Biochemist: An arginine sits in a loop at this site on the target, a sulfurylase from Myxococcota, close to the leucines of two helices. We have a nanobody directed at that surface, and both chains are numbered sequentially, with no antibody scheme.

The target is: MTASDADPYDLPPRVLAEVYDHARAEYPNECCGYLIGDGDDVEVVRCTNRQDELHATDPETFPRTARTAYQIAGRELLALVRSFDSDRPATIIYHSHPDVGAYFSEEDTRAALAAGYPVAYLVVDVRADRVAGAVLFVREGNRYVERRRFGPPPSA

The starting nanobody is: QVQLQESGGGLVQAGESLRLSCAASGGTVSRYSMGWFRQAPGKEREFVASIIWGSDSTYAMDFVKGRFTISRDNSKNTLYLQMNSLKPEDTAVYYCAAVPVAIFPIFEDDFEYWGQGTQVTVSS

Folding the sequences together gives this model.
């Protein structure tokens, strides 16, 4: 496949495997991170989910914990945002949904629209001892819609 | 390279008001987010309030809710913190901070540039 024919959402299996590993490692909390580059050069940047810190700072304003929300912040957020003008921009932000399936919630939509990043969102369906798959969502107007679906990791 | 200079600190009595200013120089801040932190003696620096400059969206911590107002003056490239109904617990060095991205910053490590601080002392 040449670079001119590449589907930017045709993720290499090694990239999906790393995202899935991250989701399993953080269960029962949401994981988060982003993908930089394109084609065969796509790499995973794992981030720390800082939602519990946000919750602890102001629980009334931020009632959700890392079990049901994610927050990229600090130097990791700065690197993400600055990547958009770099030669290896972030194109996908990912996070996981422990035990609730890979859908794009009203809260996910509000956060994504408010941020306005030029990215698609990959949501991983993670369960206690497996990943059930993932769904990629892209912006259409004021909504995010399913663009691509990925199965669970291969069995041996 | 934005440089930040705080001013307006001083000694006041409990119940009085004070306005802090943070003048930004060395560039425009139209694409920045900015905020105020404070540090009392022996304490860690804590977030007070922040603003996304372009959208004029603001957030302030609960312990100052209704008493402190963050605002900005686009023409003067200046951030303000209006502090009303001051309490001795508000005694601290107040720092202005900025980051050249339109994020909604709350954490100390969300910010890249820092002022030198201005002392606010509230006597009982």
């Amino acid at each position: 496949m040449t670079a001119s024919d590449a589907d930017p959402y045709d993720l290499p299996p090694r990239v999906l495997a790393e995202v899935y590993d991250h989701a399993r490692a953080e269960y029962p909390n949401e994981c988060c991170g982003y993908l930089i580059g394109d084609g065969d050069d796509v790499e995973v940047v794992r981030c720390t989910n800082r939602q519990d810190e946000l919750h602890a700072t102001d629980p009334e304003t931020f009632p959700r914990t890392a079990r049901t929300a994610y927050q990229i912040a600090g130097r990791e957020l700065l690197a993400l945002v600055r990547s958009f003008d770099s030669d290896r921009p972030a194109t996908i932000i990912y996070h996981s949904h422990p035990d609730v399936g890979a859908y794009f919630s009203e809260e996910d939509t509000r956060a994504a629209l408010a941020a306005g990043y030029p990215v698609a969102y990959l949501v991983v369906d993670v369960r206690a001892d497996r990943v059930a798959g993932a769904v990629l969502f892209v912006r259409e107007g004021n909504r995010y819609v399913e663009r691509r679906r990925f199965g669970p990791p291969p069995s041996a | 390279q934005v440089q930040l200079q705080e001013s307006g600190g001083g000694l006041v009595q409990a119940g009085e008001s004070l306005r802090l200013s943070c003048a930004a120089s060395g560039g425009t801040v139209s694409r920045y987010s900015m905020g105020w932190f404070r540090q009392a003696p022996g304490k860690e620096r804590e977030f007070v309030a922040s603003i996304i400059w372009g959208s004029d969206s603001t957030y302030a911590m609960d312990f100052v809710k209704g008493r402190f107002t963050i605002s900005r003056d686009n023409s003067k490239n200046t951030l303000y913190l209006q502090m009303n109904s001051l309490k001795p617990e508000d005694t601290a060095v107040y720092y202005c901070a900025a980051v050249p991205v339109a994020i909604f910053p709350i954490f100390e490590d969300d910010f890249e540039y820092w002022g030198q601080g201005t002392q606010v002392t509230v006597s009982s």

How do they meet?

Structural biologist: All the structures and binding effects here come from prediction, and none from laboratory measurement. That arginine, the target's Arg50, forms a salt bridge with the binder's Asp109 and touches its Phe107. Both belong to CDR3, which supplies most of the interface. From CDR2, Tyr59 reaches the target's Asp58, Thr61 and Phe62.

Biochemist: Each step changes the binder's working design, the best so far. Would you expect Tyr59Phe/Val99Ile/Val101Ile to help it engage the target?

Structural biologist: No, it should hinder engagement severely, and no reliable complex emerges. Tyr59 hydrogen-bonds to the target's Asp58, and phenylalanine lacks the hydroxyl for that. The two CDR3 valines, against the target's Leu78 and Val81, also grow, so the blame can't be assigned.

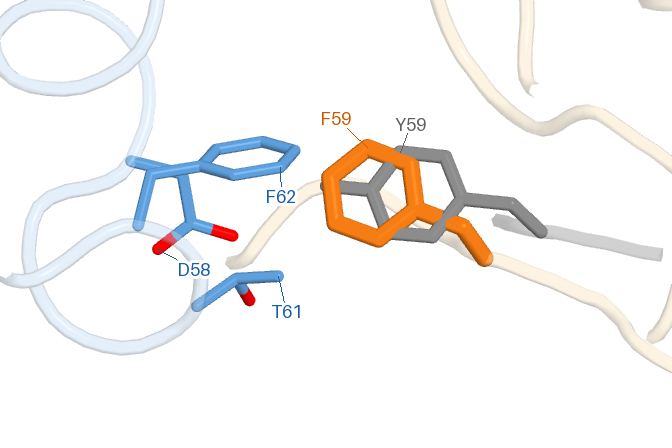
Tyr59Phe beside the target's Asp58, Thr61 and Phe62, with the old side chain gray, the new one orange and target residues blue. These views use one predicted model apiece and draw its polar contacts as dashes; the text counts only contacts that most of the models share.

Biochemist: Does Asp109Phe/Glu112Phe lose or gain affinity?

Structural biologist: It's predicted to lose a great deal, with no dependable binding arrangement. These CDR3 acids pair with the target's Arg50 and Arg82, respectively. Phenylalanines can form neither salt bridge, which is a likely reason.

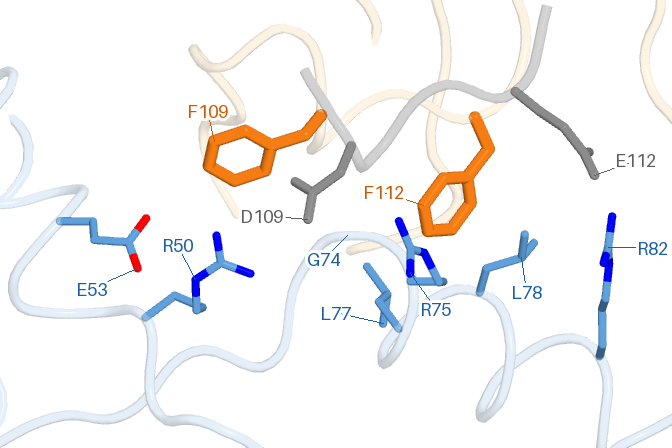
Asp109Phe/Glu112Phe with target residues including Arg50, Gly74 and Arg82.

Biochemist: Tell me whether Val99Ser leaves binding better or worse.

Structural biologist: Better, by prediction, so it enters the working design. Valine rests on the target's Leu78, while serine only grazes it. The binder's Pro100 takes up that contact, Val101 moves from the target's Val81 to Leu77, and Ile103 leaves Leu77. I infer that a smaller side chain lets CDR3 settle more comfortably along this helix.

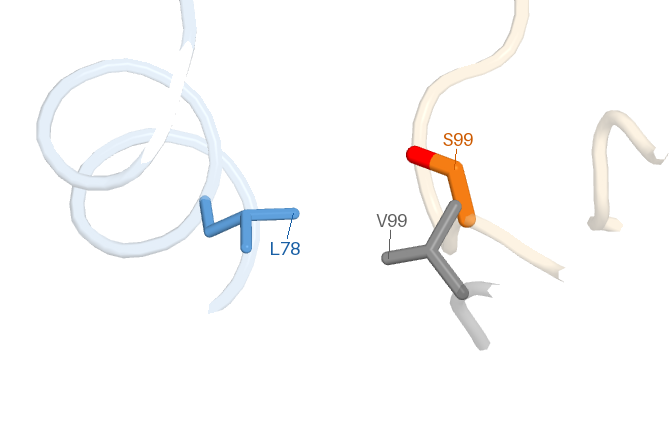
Val99Ser beside the target's Leu78.

Biochemist: Assume Trp53Arg/Ser99Ile is introduced. Is binding predicted to drop?

Structural biologist: Yes, it's predicted to drop, so Ser99 stays. Isoleucine reclaims the target's Leu78, Pro100 loses it, and Val101 and Ile103 regain their starting contacts. That fits a preference for something small at 99. Position 53 in CDR2 has no lasting contact either way, but its change could still contribute.

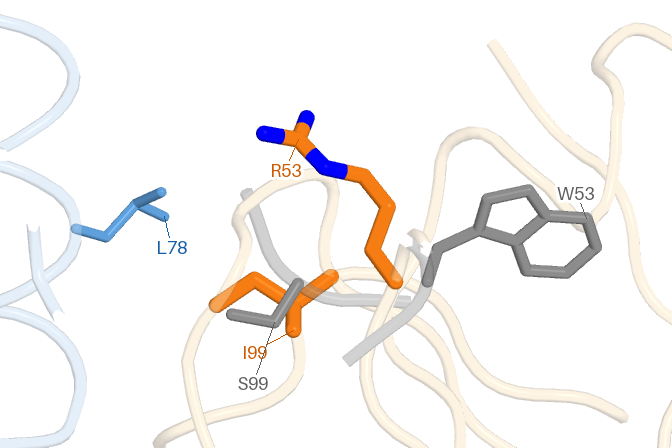
Trp53Arg/Ser99Ile with the target's Leu78.

Biochemist: Should Ile103Leu/Phe107Leu/Asp109Arg help engagement?

Structural biologist: No, it should hinder it badly, and the binder can't be placed with confidence. In the working design, Ile103 touches the target's Ala115, and Phe107 nestles among its Arg50, Glu53, Leu54 and Ala73. Losing that ring and bringing a positive charge toward Arg50 are both plausible causes.

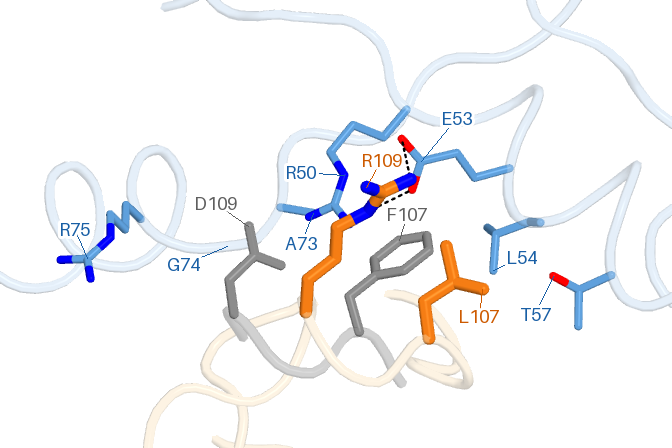
Phe107Leu and Asp109Arg with target residues including Arg50, Glu53, Leu54 and Ala73.

Biochemist: Does Phe107Tyr alone gain or lose affinity?

Structural biologist: The prediction is a large loss. Tyrosine still touches the target's Arg50, Leu54 and Ala73, and even adds a hydrogen bond to the Leu54 backbone, but the Glu53 contact goes. Perhaps the spot is too snug for a hydroxyl. A new hydrogen bond needn't repay a disturbed fit.

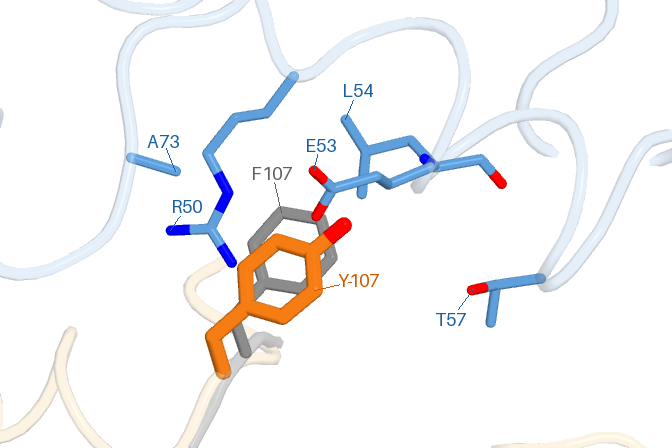
Phe107Tyr among the target's Arg50, Glu53, Leu54, Thr57 and Ala73.

Biochemist: Is binding better or worse with Val101Phe?

Structural biologist: Neither; predicted binding looks about equal, and we keep valine. The ring extends from the target's Leu77 to Leu78 and Val81, and the binder's Phe104 picks up the target's Phe62. However, Pro100 loses Leu78 and Ile106 loses the target's Thr57, so the gains and losses may cancel.

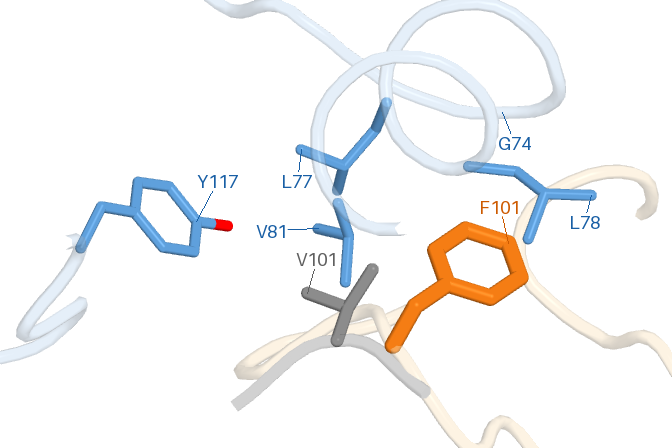
Val101Phe with target residues including Leu77, Leu78 and Val81.

Biochemist: Suppose we take Phe104Ile. Does predicted binding drop?

Structural biologist: No, it's predicted to rise, and Ile104 is carried forward. Neither side chain at this CDR3 position holds a steady contact with the target, so contacts don't explain it. A branched residue might favor a useful loop shape.

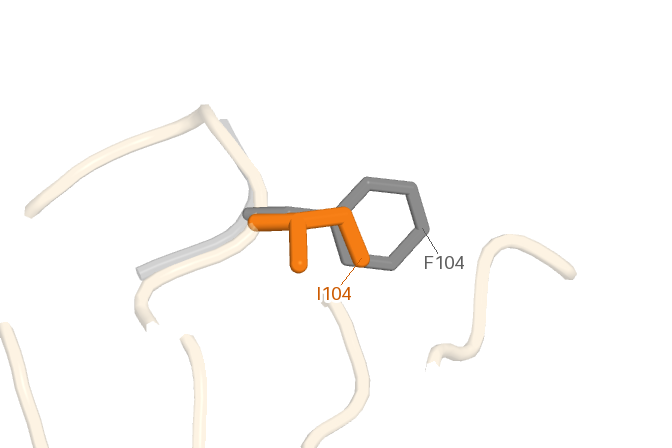
Phe104Ile, with no target residue near enough to draw.

Biochemist: Would you expect Ile106Ala/Asp109Phe to help?

Structural biologist: No, it should be a major hindrance, leaving no trustworthy model of the complex. Ile106 lies against the target's Leu54 and Thr57, and alanine offers much less hydrophobic surface. The salt bridge from Asp109 to the target's Arg50 is removed too. Either loss could matter.

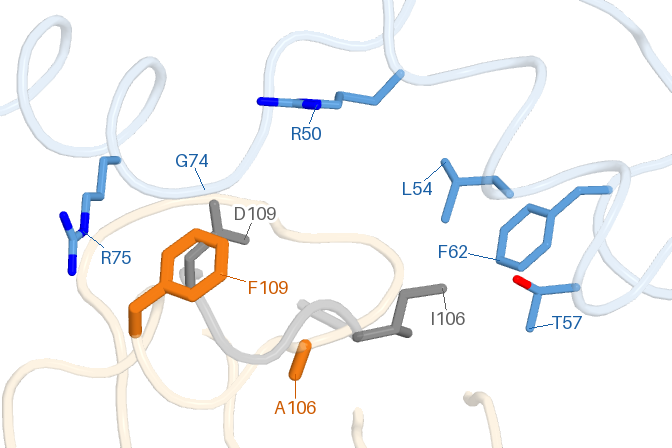
Ile106Ala/Asp109Phe with target residues including Arg50, Leu54, Thr57 and Gly74.

Biochemist: Which way does affinity go with Pro105Leu/Phe111Tyr?

Structural biologist: It's predicted to gain, and both changes join the working design. Neither original CDR3 residue contacts the target consistently. Leu105 now brushes the target's Leu77, while Tyr111 stays uninvolved. Val101 adds the target's Val81 and Ile103 gains contact with Ala115, though Pro100 loses Leu78. Removing a proline may let the loop adjust, but I can't separate the two changes.

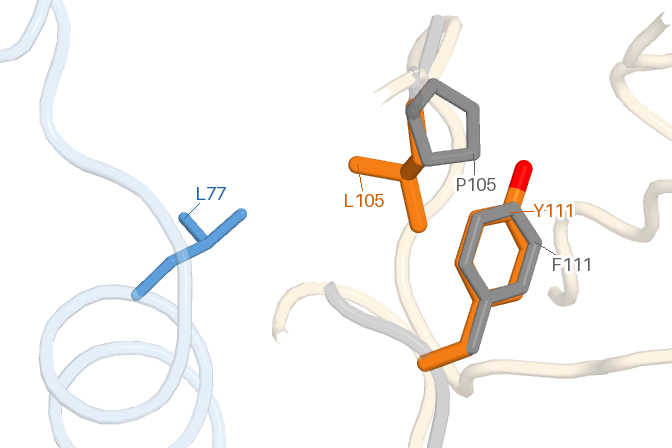
Pro105Leu/Phe111Tyr with the target's Leu77.

Biochemist: Tell me whether Ile103Val makes binding better or worse.

Structural biologist: Worse, in the model, so it's set aside. Both side chains touch the target's Ala115, so the contact pattern gives no reason. Valine is one carbon smaller and may fill the space beside that helix less well.

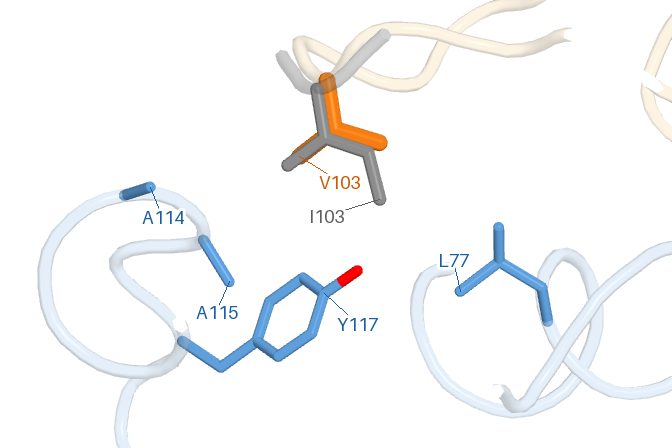
Ile103Val near the target's Leu77, Ala114, Ala115 and Tyr117.

Biochemist: With Ile106Leu/Asp110Glu, is binding predicted to drop?

Structural biologist: Yes, a drop is predicted. Leu106 keeps the target's Leu54 but trades Thr57 for Phe62. Glu110 retains aspartate's hydrogen bond to the target's Gly74 backbone and adds contact with Ala73 and Gly74, while Pro100 recovers Leu78. Despite those additions, the altered branching or the longer acid may strain the fit. We keep the originals.

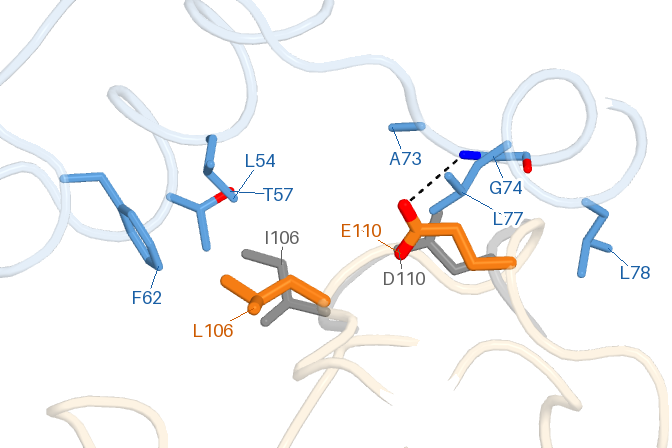
Ile106Leu/Asp110Glu with target residues including Leu54, Thr57, Phe62, Ala73 and Gly74.

Biochemist: Should Gly54Ser, in the binder's CDR2, help engagement?

Structural biologist: No, predicted engagement seems unaffected, and glycine stays. Neither residue makes a persistent target contact, and the loop apparently tolerates a small side chain there.

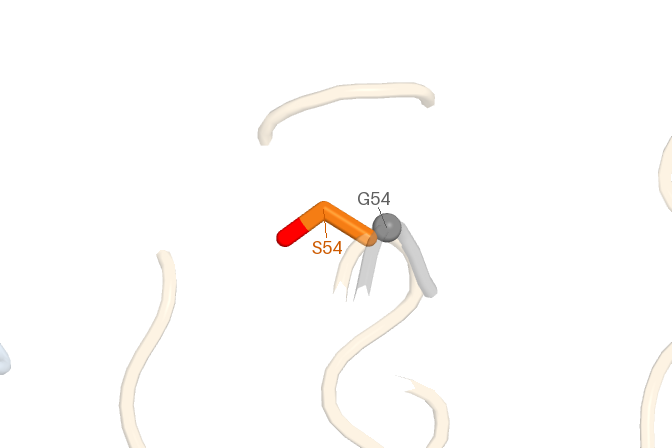
Gly54Ser, with no target residue within drawing range.

Biochemist: Does Ile52Thr/Asp56Gly/Ser57Asn lose or gain affinity?

Structural biologist: It gains predicted affinity, so all three go into the working design. None of these CDR2 positions steadily touches the target, before or after. They might reshape the loop leading to Tyr59, or removing an acid might ease repulsion from the target's acidic residues. Those are guesses, and no single change can take the credit.

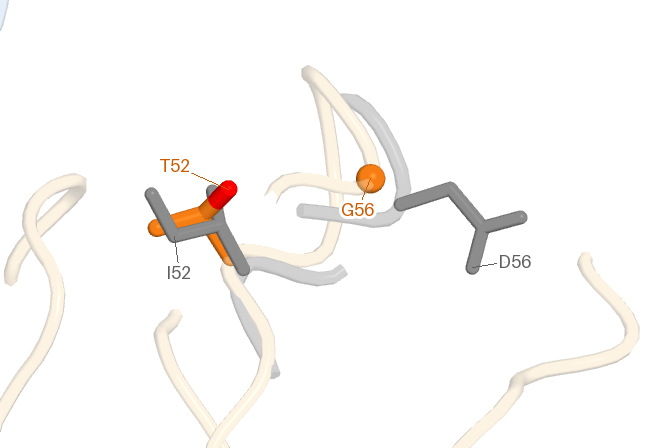
Ile52Thr and Asp56Gly, with no target residue close enough to show.

Biochemist: Does Tyr59Ile leave binding better or worse?

Structural biologist: Far worse, as modelled. Isoleucine still touches the target's Thr61 and Phe62, but loses both the hydrogen bond and the packing with Asp58. Ile106 also shifts from the target's Thr57 to Phe62. Hydrophobic contact alone seems insufficient at 59, where tyrosine supplies a ring and a polar tip together.

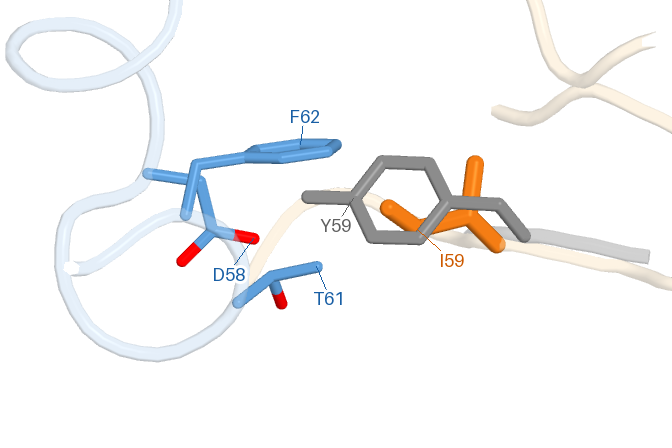
Tyr59Ile beside the target's Asp58, Thr61 and Phe62.

Biochemist: Assume Phe107Lys is introduced. Does predicted binding fall?

Structural biologist: Yes, it's predicted to fall steeply, with no convincing bound position. Lysine might seem a partner for the target's Glu53, but it gives up the ring that lies against Leu54 and Ala73 and puts positive charge near Arg50. Taken with the tyrosine result, this suggests a need for a flat, wholly nonpolar side chain.

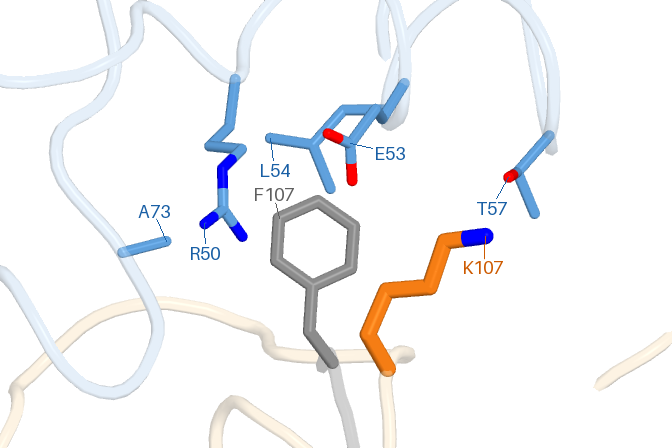
Phe107Lys among the target's Arg50, Glu53, Leu54, Thr57 and Ala73.

Biochemist: Would you expect Glu112Tyr to help?

Structural biologist: No, it should hinder engagement, so glutamate stays. Tyrosine leans against the target's Leu78 and Arg82, but the salt bridge to Arg82 is gone. The charge pairing appears to be worth more than the added packing.

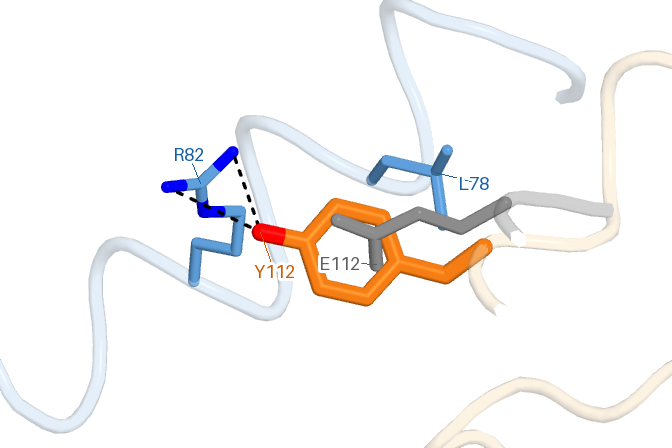
Glu112Tyr beside the target's Leu78 and Arg82.

Biochemist: Does Ile103Leu on its own gain or lose affinity?

Structural biologist: Neither, by prediction, and isoleucine remains. Leucine keeps the contact with the target's Ala115, and Pro100 regains Leu78. Since valine fares worse, size may matter more than branching here. It also suggests that this change isn't the main problem when combined with Phe107Leu/Asp109Arg, although that background differs.

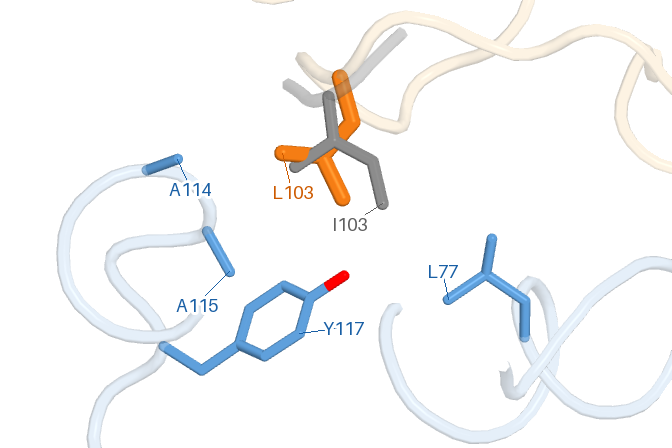
Ile103Leu near the target's Leu77, Ala114, Ala115 and Tyr117.

Biochemist: Which design comes out best overall?

Structural biologist: The one carrying Ile52Thr/Asp56Gly/Ser57Asn/Val99Ser/Phe104Ile/Pro105Leu/Phe111Tyr. It's predicted to bind far better than the start, and its interface is modelled with confidence.

Its sequence is: QVQLQESGGGLVQAGESLRLSCAASGGTVSRYSMGWFRQAPGKEREFVASITWGSGNTYAMDFVKGRFTISRDNSKNTLYLQMNSLKPEDTAVYYCAASPVAIILIFEDDYEYWGQGTQVTVSS

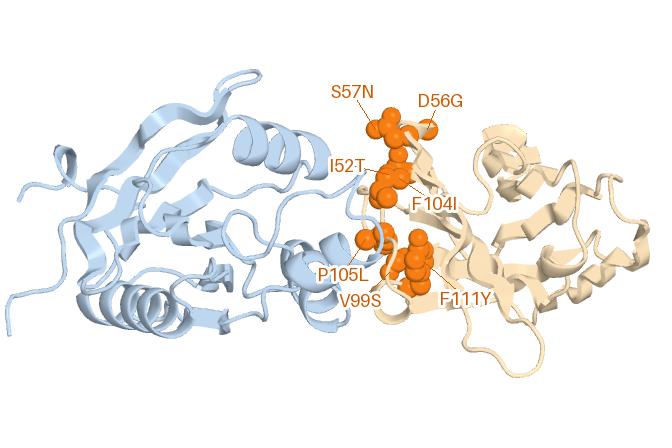
The whole final complex, with the target pale blue, the binder pale orange and the side chains that differ from the start as orange spheres.

Biochemist: So what does this target want from a binder?

Structural biologist: The predictions favor phenylalanine at binder position 107, against the target's Arg50, Glu53, Leu54 and Ala73, and tyrosine at 59, hydrogen-bonded to its Asp58. Those have the clearest support from single changes, followed by Glu112 opposite the target's Arg82. They also favor keeping Asp109 for the target's Arg50, Asp110 for its Gly74 backbone and Ile106 for its Leu54 and Thr57, though those three are only changed in combinations.

Around that core, the models prefer a small residue at 99, accept valine or phenylalanine at 101 by the target's Leu77 and Val81, and want isoleucine or leucine at 103 by its Ala115. The predicted gains come from CDR2 and CDR3 positions that end up with little or no direct contact. Avoid polar or charged groups at 107, a purely hydrophobic residue at 59, shrinking 103, and trading the salt bridges for aromatic bulk.